# Mutating a nanobody against a MobB domain protein

The target is a molybdopterin-guanine dinucleotide biosynthesis protein B (MobB) domain-containing protein from Alphaproteobacteria: MKVIGIIGWKNSGKTFFAQRIIKKLTQKGINVASIKRAHHDFDIDTPNTDSYLLRKAGSKQVIVSSSKRWAKITELDNKKEKKLEELLRELTNTDVVIVEGFKKELHKKIEIINHSNENYLFNEIENVIAVVTDNKLNTSLPQFKKNEIDLIVNFILKY

The starting binder is a 124-residue nanobody (VHH): QVQLVESGGGLVQAGGSLRLSCAASRRISEFFAIAWFRQAPGKEREFVAKIIISADITTYGDSVKGRFTISRDNAEYLVYLQMDSLKPEDTAVYYCAAREGYGNGFSESDYDYWGQGTQVTVSS

Predicted structure:
Amino acid sequence: MKVIGIIGWKNSGKTFFAQRIIKKLTQKGINVASIKRAHHDFDIDTPNTDSYLLRKAGSKQVIVSSSKRWAKITELDNKKEKKLEELLRELTNTDVVIVEGFKKELHKKIEIINHSNENYLFNEIENVIAVVTDNKLNTSLPQFKKNEIDLIVNFILKY
Amino acid sequence: QVQLVESGGGLVQAGGSLRLSCAASRRISEFFAIAWFRQAPGKEREFVAKIIISADITTYGDSVKGRFTISRDNAEYLVYLQMDSLKPEDTAVYYCAAREGYGNGFSESDYDYWGQGTQVTVSS
């Protein structure tokens, strides 16, 4: 199982880029999973649906299941947030994991860069292995343009 | 046209090790993925391990993670399954399988070619 992080400053286009990478990997027959760190107080379920109401009534775990997909929601109730390694152990039958967030964890990462004069994360964050930008940067890291999705996917697979 | 031949099965005590080999009649680089499956008596065929050949990405079933290792030889005709810390529950016929085209590769229906299998028996 190969784990690749997508990192970048706010509004760098991380999610759009991650979507394009996932689509290309899936077209190649690679089974892809995604992990995204969300804001502290997010609700994943749709307000006023049956599952939302069951959770708000006090269910600490809610399972929603159909013939097409299922999901489990667990309230942490002041328990520690799961680390990336713990979340990775929840995945089954997965070839590649795309991670958005968890930038201080030790997995390999690709940085998405919008501006040429910013404080680049690869100077502060461990295990950045490439940058994606339409600007010219003075760095020894491999650089790709934002539209070079096929080259980036091949880099990910061979790394 | 494609032949896969497993070898290395046998009887082993619990806690022991075995190495299975899968000999392919073509270079393994001609396949997208090569995998090991197993079937215990009265059970369905279970995914064990997979290698995506062009990327060297390895993936394991939950019951064998940390104990089994899939690898390939430098001559590119052999794929191995190193099985360590064997348990009686690992007793099964082990099959090598290969897929030429892109595909998921976690179900037996995803594979184009199969070997005849090799018996592994783990005694308590």

The site spans two target loops, Gly29 to Asn31 and Asn93 to Asp95, along with Met1, strand residue Lys2, and helix residues Lys28 and Leu157. The nanobody meets it mainly through its CDR2 and CDR3 loops. Numbering is sequential along each chain, not by an antibody scheme.

Every structure and every effect on binding here comes from computation, not experiment. Each mutant is made from, and compared with, the working design, meaning the best so far. All mutations are in the binder.

1. Problem: Phe32 in CDR1 grazes target Lys28, Gly29 and Ile30, while Ala55 in CDR2 rests on target Leu157. Do Phe32→Tyr and Ala55→Ile favour binding or disfavour it? Solution: They are predicted to disfavour it strongly. No reliable binding arrangement emerges, so contacts cannot show whether the added hydroxyl or the branched side chain is responsible.

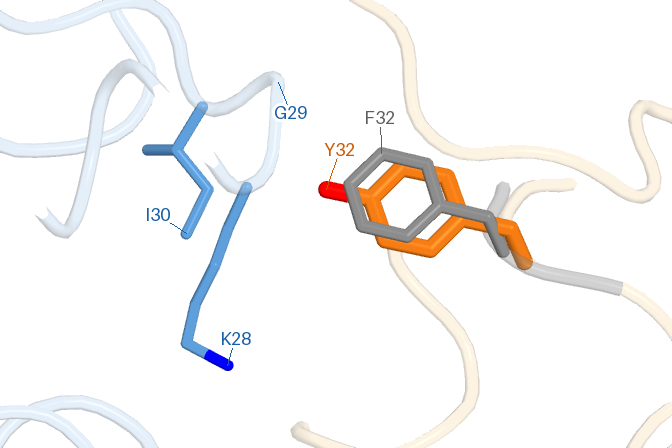
Phe32→Tyr beside target Lys28, Gly29 and Ile30, with the old side chain gray, the new one orange and target residues blue. Here and below, any dashes link polar atoms that lie close in one sampled model; the description keeps to bonds found in a majority of the models.

2. Problem: Lys50 in CDR2 forms a salt bridge with target Asp95, and Ala55 touches target Leu157. Is the Lys50→Arg, Ala55→Pro mutant an improvement over the working design? Solution: No, it is a large predicted step backward, with no dependable placement on the target. Arginine keeps the charge but may not fit the salt bridge's geometry, or proline may distort CDR2.

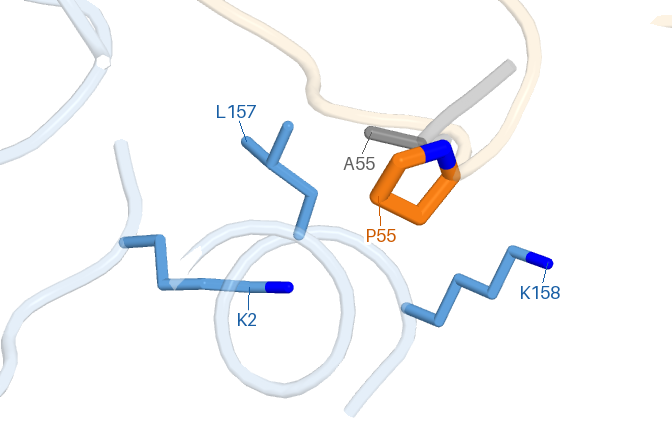
Ala55→Pro laid onto the earlier design's pose, near target Lys2, Leu157 and Lys158.

3. Problem: Ala55 contacts target Leu157, and Tyr102 in CDR3 lies against target Lys28. Do Ala55→Phe and Tyr102→Arg weaken binding? Solution: No, they strengthen predicted binding, and this mutant becomes the working design. Phe55 reaches target Leu157 and Lys158, while Arg102 lies against Lys28 despite their like charges. Wider nonpolar contact with the helix plausibly explains the gain, though neither mutation is tested alone.

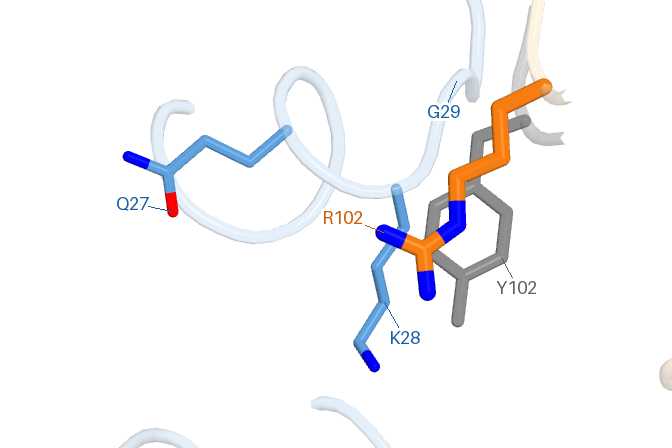
Tyr102→Arg beside target Gln27, Lys28 and Gly29.

4. Problem: Target Asp95 takes a salt bridge from Lys50 and a hydrogen bond from Thr59, both in CDR2. Assume Lys50→Asn and Thr59→Ser are introduced. Is binding predicted to drop? Solution: Yes, it is predicted to drop sharply, leaving no credible complex. Serine retains a hydroxyl but asparagine has no charge, so the lost salt bridge is the likelier cause.

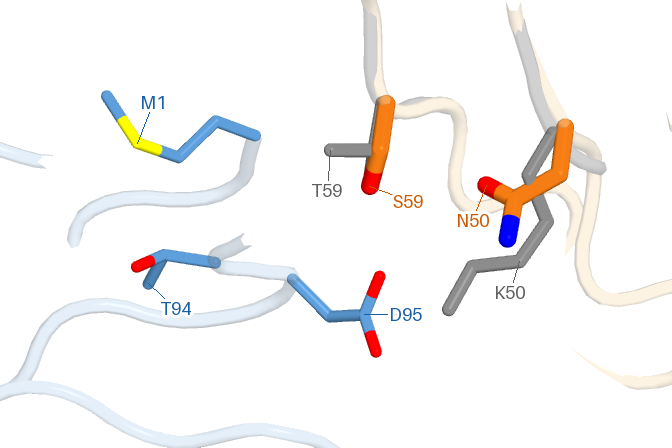
Thr59→Ser and Lys50→Asn laid onto the earlier design's pose, near target Met1, Thr94 and Asp95.

5. Problem: Ile57 in CDR2 sits against target Asp95. Would you expect Ile57→Phe to help the binder engage the target? Solution: Yes, it is predicted to help, and it is carried forward. Phe57 contacts target Lys2, Asp95, Val96 and Leu157, suggesting that the ring fills space between strands and helix. Binder Phe55 also gains contact with target Lys28. These gains apparently outweigh two losses: binder Ile52's packing against Asp95 and binder Thr58's backbone hydrogen bond with target Met1.

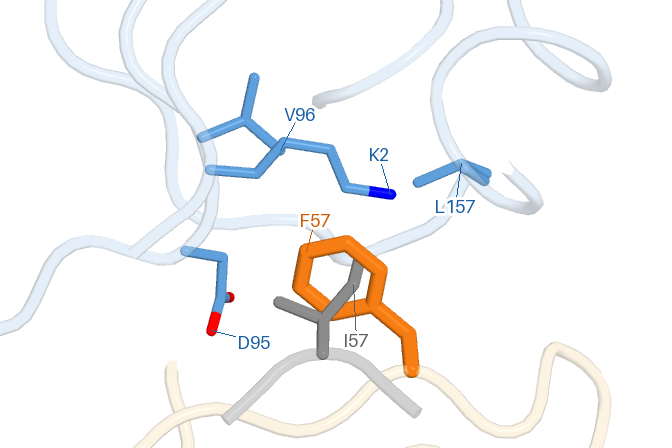
Ile57→Phe among target Lys2, Asp95, Val96 and Leu157.

6. Problem: Phe32 now rests on target Gly29, and Thr59 hydrogen-bonds to target Asp95. Should Phe32→Trp with Thr59→Glu be considered a gain-of-binding mutant? Solution: No, it loses heavily in predicted binding and cannot be placed reliably. Glutamate would bring a negative charge beside Asp95, and tryptophan may be too large against the Gly29 loop.

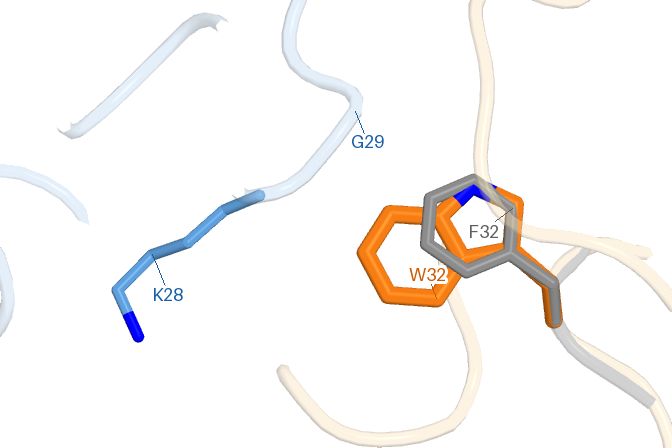
Phe32→Trp laid onto the earlier design's pose, near target Lys28 and Gly29.

7. Problem: Lys50 pairs with target Asp95, while Phe106 in CDR3 covers target Asn31, Asn93, Thr94 and Asp95. Do Lys50→Arg and Phe106→Asp favour binding or disfavour it? Solution: They greatly disfavour it in the model, which finds no convincing fit. Aspartate removes a broad packing surface and may repel Asp95, although arginine could also contribute.

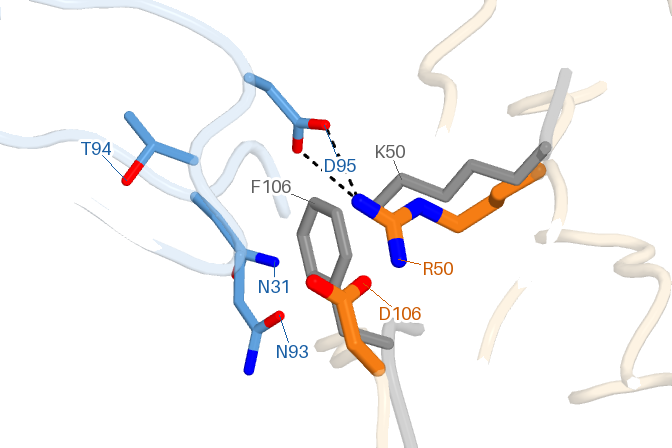
Phe106→Asp and Lys50→Arg beside target Asn31, Asn93, Thr94 and Asp95.

8. Problem: Phe32 touches target Gly29, and Phe55 touches target Lys28 and Leu157. Is the Phe32→Tyr, Phe55→Thr mutant an improvement over the working design? Solution: No, predicted binding takes a long step backward. Both positions keep their partners, Tyr32 adds a hydrogen bond to the Gly29 backbone, and binder Ile52 and Phe57 gain packing against target Ile30. These contacts do not explain the loss; perhaps threonine buries less surface than the ring.

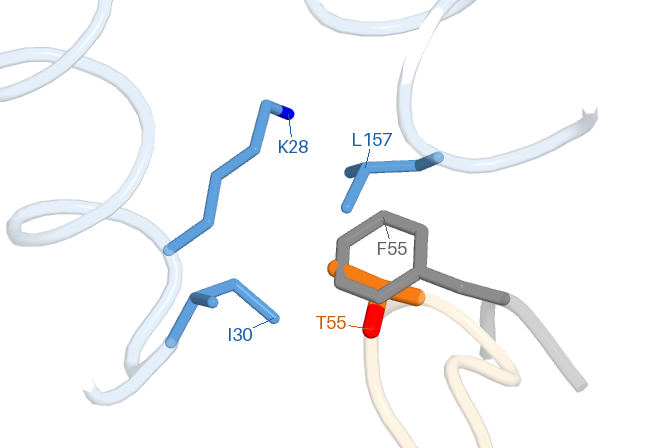
Phe55→Thr near target Lys28, Ile30 and Leu157.

9. Problem: Ser54 in CDR2 has no persistent target contact, and Asn104 in CDR3 only brushes target Asn31. Do Ser54→Glu and Asn104→Pro weaken binding? Solution: No, they strengthen computed binding, and both join the working design. The contacts are unchanged and offer no explanation. Proline might stiffen CDR3, or glutamate might be drawn to the site's lysines from a distance.

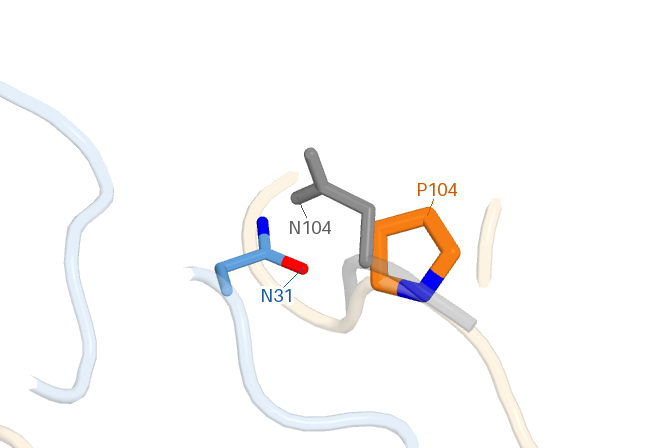
Asn104→Pro beside target Asn31.

10. Problem: Phe55 lies against target Lys28 and Leu157. Assume Phe55→Thr is introduced alone. Is binding predicted to drop? Solution: Yes, it is predicted to drop. Thr55 keeps Leu157 but loses Lys28, while binder Phe57 picks up target Ile30. A small polar side chain probably covers this patch less well. The steeper fall in mutant 8 hints that Tyr32 carries its own cost, though the backgrounds differ.

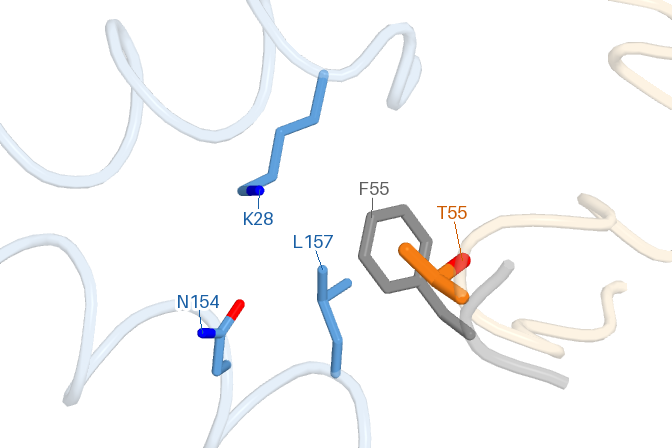
Phe55→Thr near target Lys28, Asn154 and Leu157.

11. Problem: Ile52 in CDR2 only skims target Ile30 and Asp95. Would you expect Ile52→Met to help engagement? Solution: No, predicted engagement seems unaffected, and the working design keeps isoleucine. Flexible methionine settles against both target residues, but closer contact need not bring a net gain.

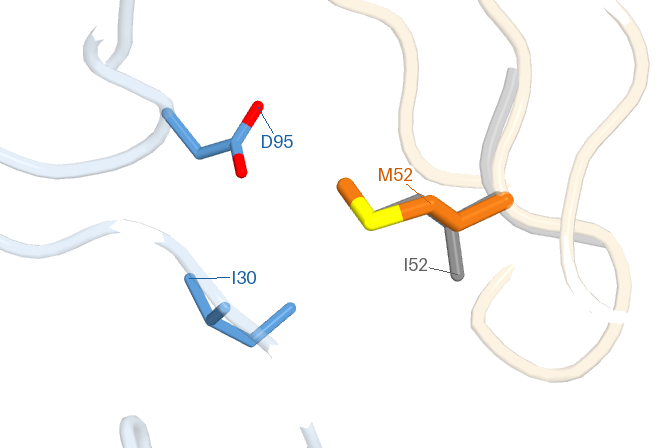
Ile52→Met beside target Ile30 and Asp95.

12. Problem: Arg102 touches target Lys28 and now hydrogen-bonds to the target Gln27 backbone, while Phe106 covers target Asn31 and Asn93 to Asp95. Should Arg102→Asn with Phe106→Leu be considered a gain-of-binding mutant? Solution: No, the predicted loss is large, with no trustworthy complex. Asparagine may be too short to reach Gln27, and leucine, although hydrophobic, lacks the flat face that may suit these loops.

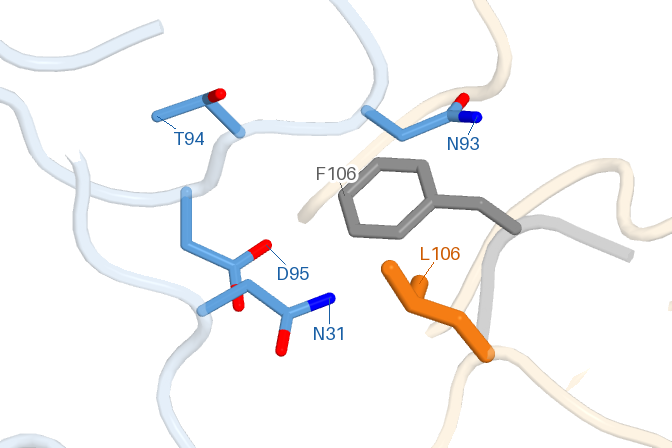
Phe106→Leu beside target Asn31, Asn93, Thr94 and Asp95.

13. Problem: In CDR1, Phe32 touches target Gly29 and Ile34 makes no lasting target contact. Phe55 meets target Lys28 and Leu157, and Phe57 meets target Lys2, Asp95, Val96 and Leu157. Do Phe32→Tyr, Ile34→Met, Phe55→Ala and Phe57→Ile favour binding or disfavour it? Solution: They strongly disfavour predicted binding, and the binder's placement becomes uncertain. Removing both CDR2 rings is a plausible cause, but the CDR1 mutations may share the blame.

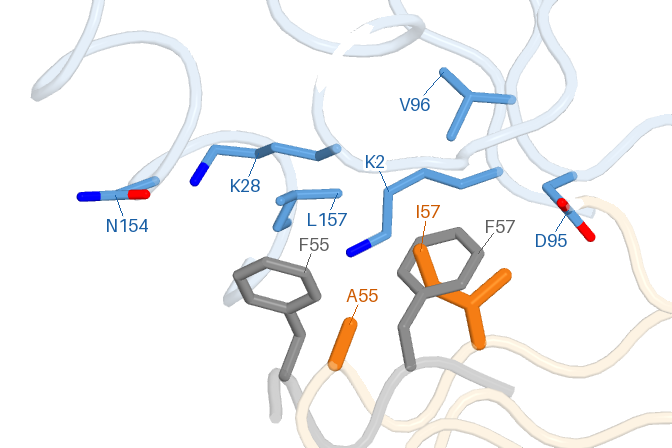
Phe57→Ile and Phe55→Ala among target Lys2, Lys28, Asp95, Val96 and Leu157.

14. Problem: Ile52 lightly touches target Ile30 and Asp95, and Ser107 in CDR3 has no consistent target partner. Is the Ile52→Met, Ser107→Asp mutant an improvement over the working design? Solution: No, it is predicted to be on par and is not kept. Met52 again lies against Ile30 and Asp95, Asp107 grazes target Asn93, and binder Arg102 comes near the like charge of target Lys28. Position 107 may be too peripheral to matter much.

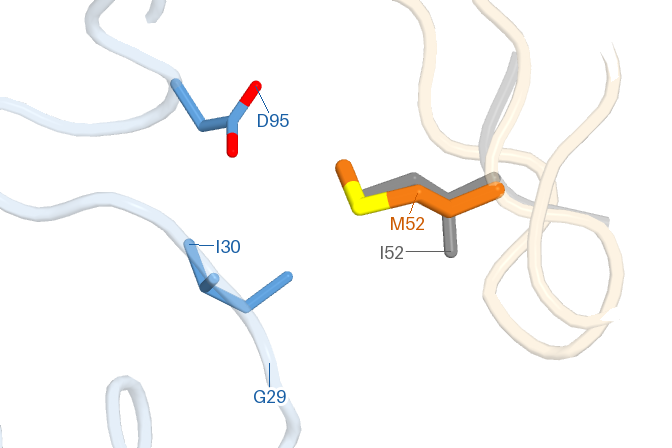
Ile52→Met near target Gly29, Ile30 and Asp95.

15. Problem: Phe55 spans target Lys28 and Leu157, and Phe57 contacts target Lys2, Asp95, Val96 and Leu157. Do Phe55→Ala and Phe57→Ile weaken binding? Solution: Yes, modelled binding weakens greatly. Ala55 retains only Leu157, and Ile57 only Asp95. Binder Ile52 regains its packing against Asp95, binder Thr58 recovers its backbone bond with target Met1, and binder Arg102 nears the charge of Lys28. The recovered contacts apparently cannot replace the surface the two rings cover.

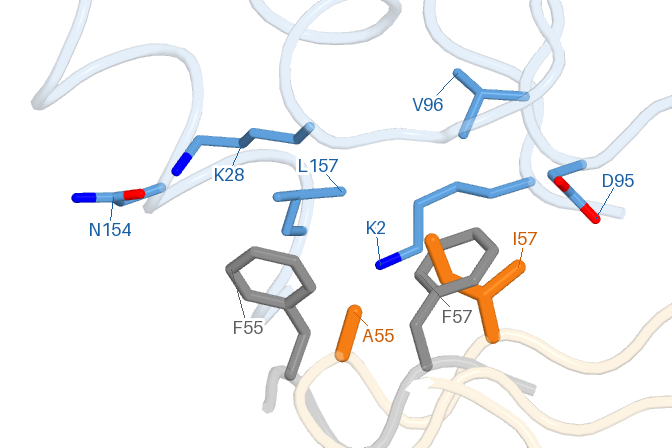
Phe57→Ile and Phe55→Ala near target Lys2, Lys28, Asp95, Val96 and Leu157.

16. Problem: Lys50 bridges to target Asp95, and Phe55 rests on target Lys28 and Leu157. Assume Lys50→Val and Phe55→Met are introduced. Is binding predicted to drop? Solution: Yes, it is predicted to drop steeply, and no reliable arrangement is found. Valine cannot pair with Asp95, which may leave that charge poorly compensated, and methionine may cover less than the ring.

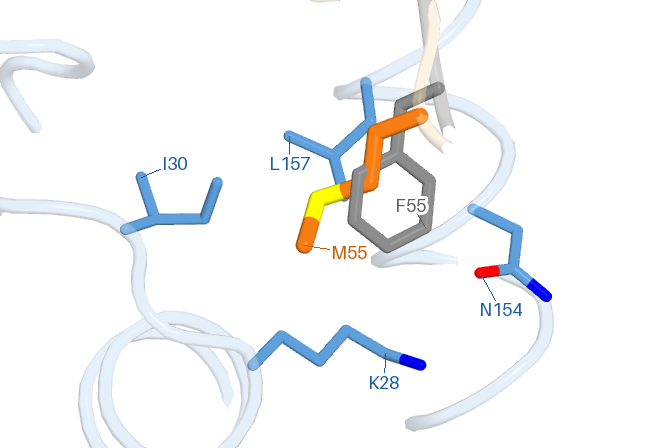
Phe55→Met laid onto the earlier design's pose, near target Lys28, Ile30, Asn154 and Leu157.

17. Problem: Ile52 skims target Ile30 and Asp95, Phe55 contacts target Lys28 and Leu157, and CDR3 residues Gly105 and Ser107 lack regular target partners. Would you expect Ile52→Met, Phe55→Trp, Gly105→Ala and Ser107→Asp to help engagement? Solution: Yes, they are predicted to help, and all four enter the working design. Trp55 covers target Lys28, Ile30, Leu157 and Lys158 and hydrogen-bonds to target Asn154. Met52 and Asp107 behave as in mutant 14, and Ala105 finds no steady partner. Binder Arg102 loses its bond to target Gln27 and approaches the charge of Lys28. Since mutant 14 is neutral, tryptophan's larger ring and hydrogen-bond donor are the likeliest cause, though Ala105 cannot be excluded.

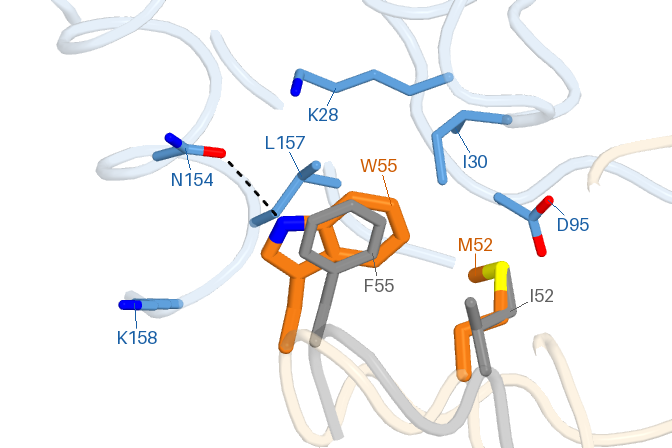
Phe55→Trp and Ile52→Met among target Lys28, Ile30, Asp95, Asn154, Leu157 and Lys158.

18. Problem: Trp55 engages target Lys28, Ile30, Asn154, Leu157 and Lys158, while Phe106 covers target Asn31 and Asn93 to Asp95. Should Trp55→Met with Phe106→Leu be considered a gain-of-binding mutant? Solution: No, predicted binding falls a long way, and no convincing complex remains. Both replacements are hydrophobic, suggesting that size and shape matter at one or both positions.

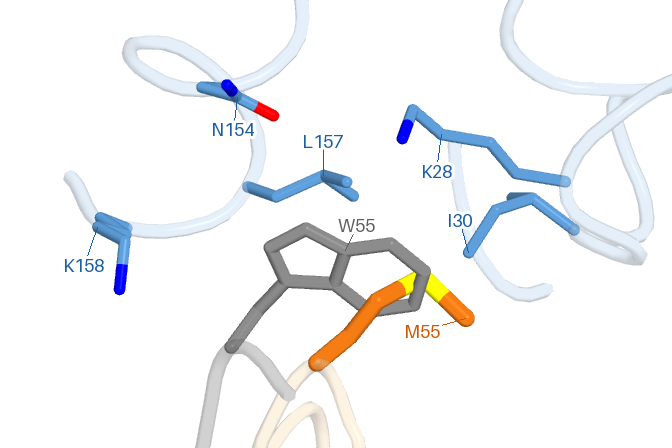
Trp55→Met near target Lys28, Ile30, Asn154, Leu157 and Lys158.

The best design is mutant 17, predicted to bind far better than the start, with a confidently modelled interface. It carries Ile52→Met, Ser54→Glu, Ala55→Trp, Ile57→Phe, Tyr102→Arg, Asn104→Pro, Gly105→Ala and Ser107→Asp.

Its sequence is: QVQLVESGGGLVQAGGSLRLSCAASRRISEFFAIAWFRQAPGKEREFVAKIMIEWDFTTYGDSVKGRFTISRDNAEYLVYLQMDSLKPEDTAVYYCAAREGRGPAFDESDYDYWGQGTQVTVSS

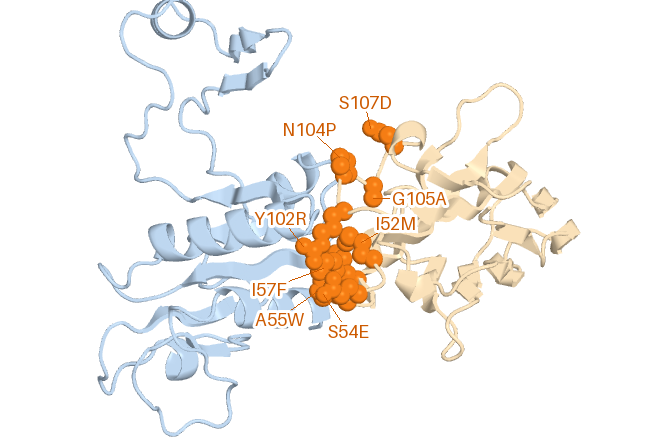
The whole final complex, with the target pale blue, the binder pale orange and side chains that differ from the start as orange spheres.

For this target, the predictions favour aromatic packing around a polar anchor. The anchor is target Asp95, held by the charge of binder Lys50 and the hydroxyl of binder Thr59. Around it, they favour phenylalanine at 57 against target Lys2, Val96 and Leu157, and a large aromatic at 55 between target Lys28 and Leu157, where tryptophan also reaches Asn154. Binder Phe106 covers the Asn93 to Asp95 loop, and Phe32 rests on target Gly29. Positions 52 and 107 look more tolerant, while Glu54 and Pro104 help as a pair for reasons the contacts leave open.

The predictions argue against shrinking the side chains at 55 and 57. They also suggest keeping Phe32, Lys50, Thr59 and Phe106, and avoiding acidic replacements at 59 and 106 beside Asp95. Every mutant that alters one of those four, even conservatively, is computed to bind far worse, although each carries at least one other mutation, so their individual importance remains an inference.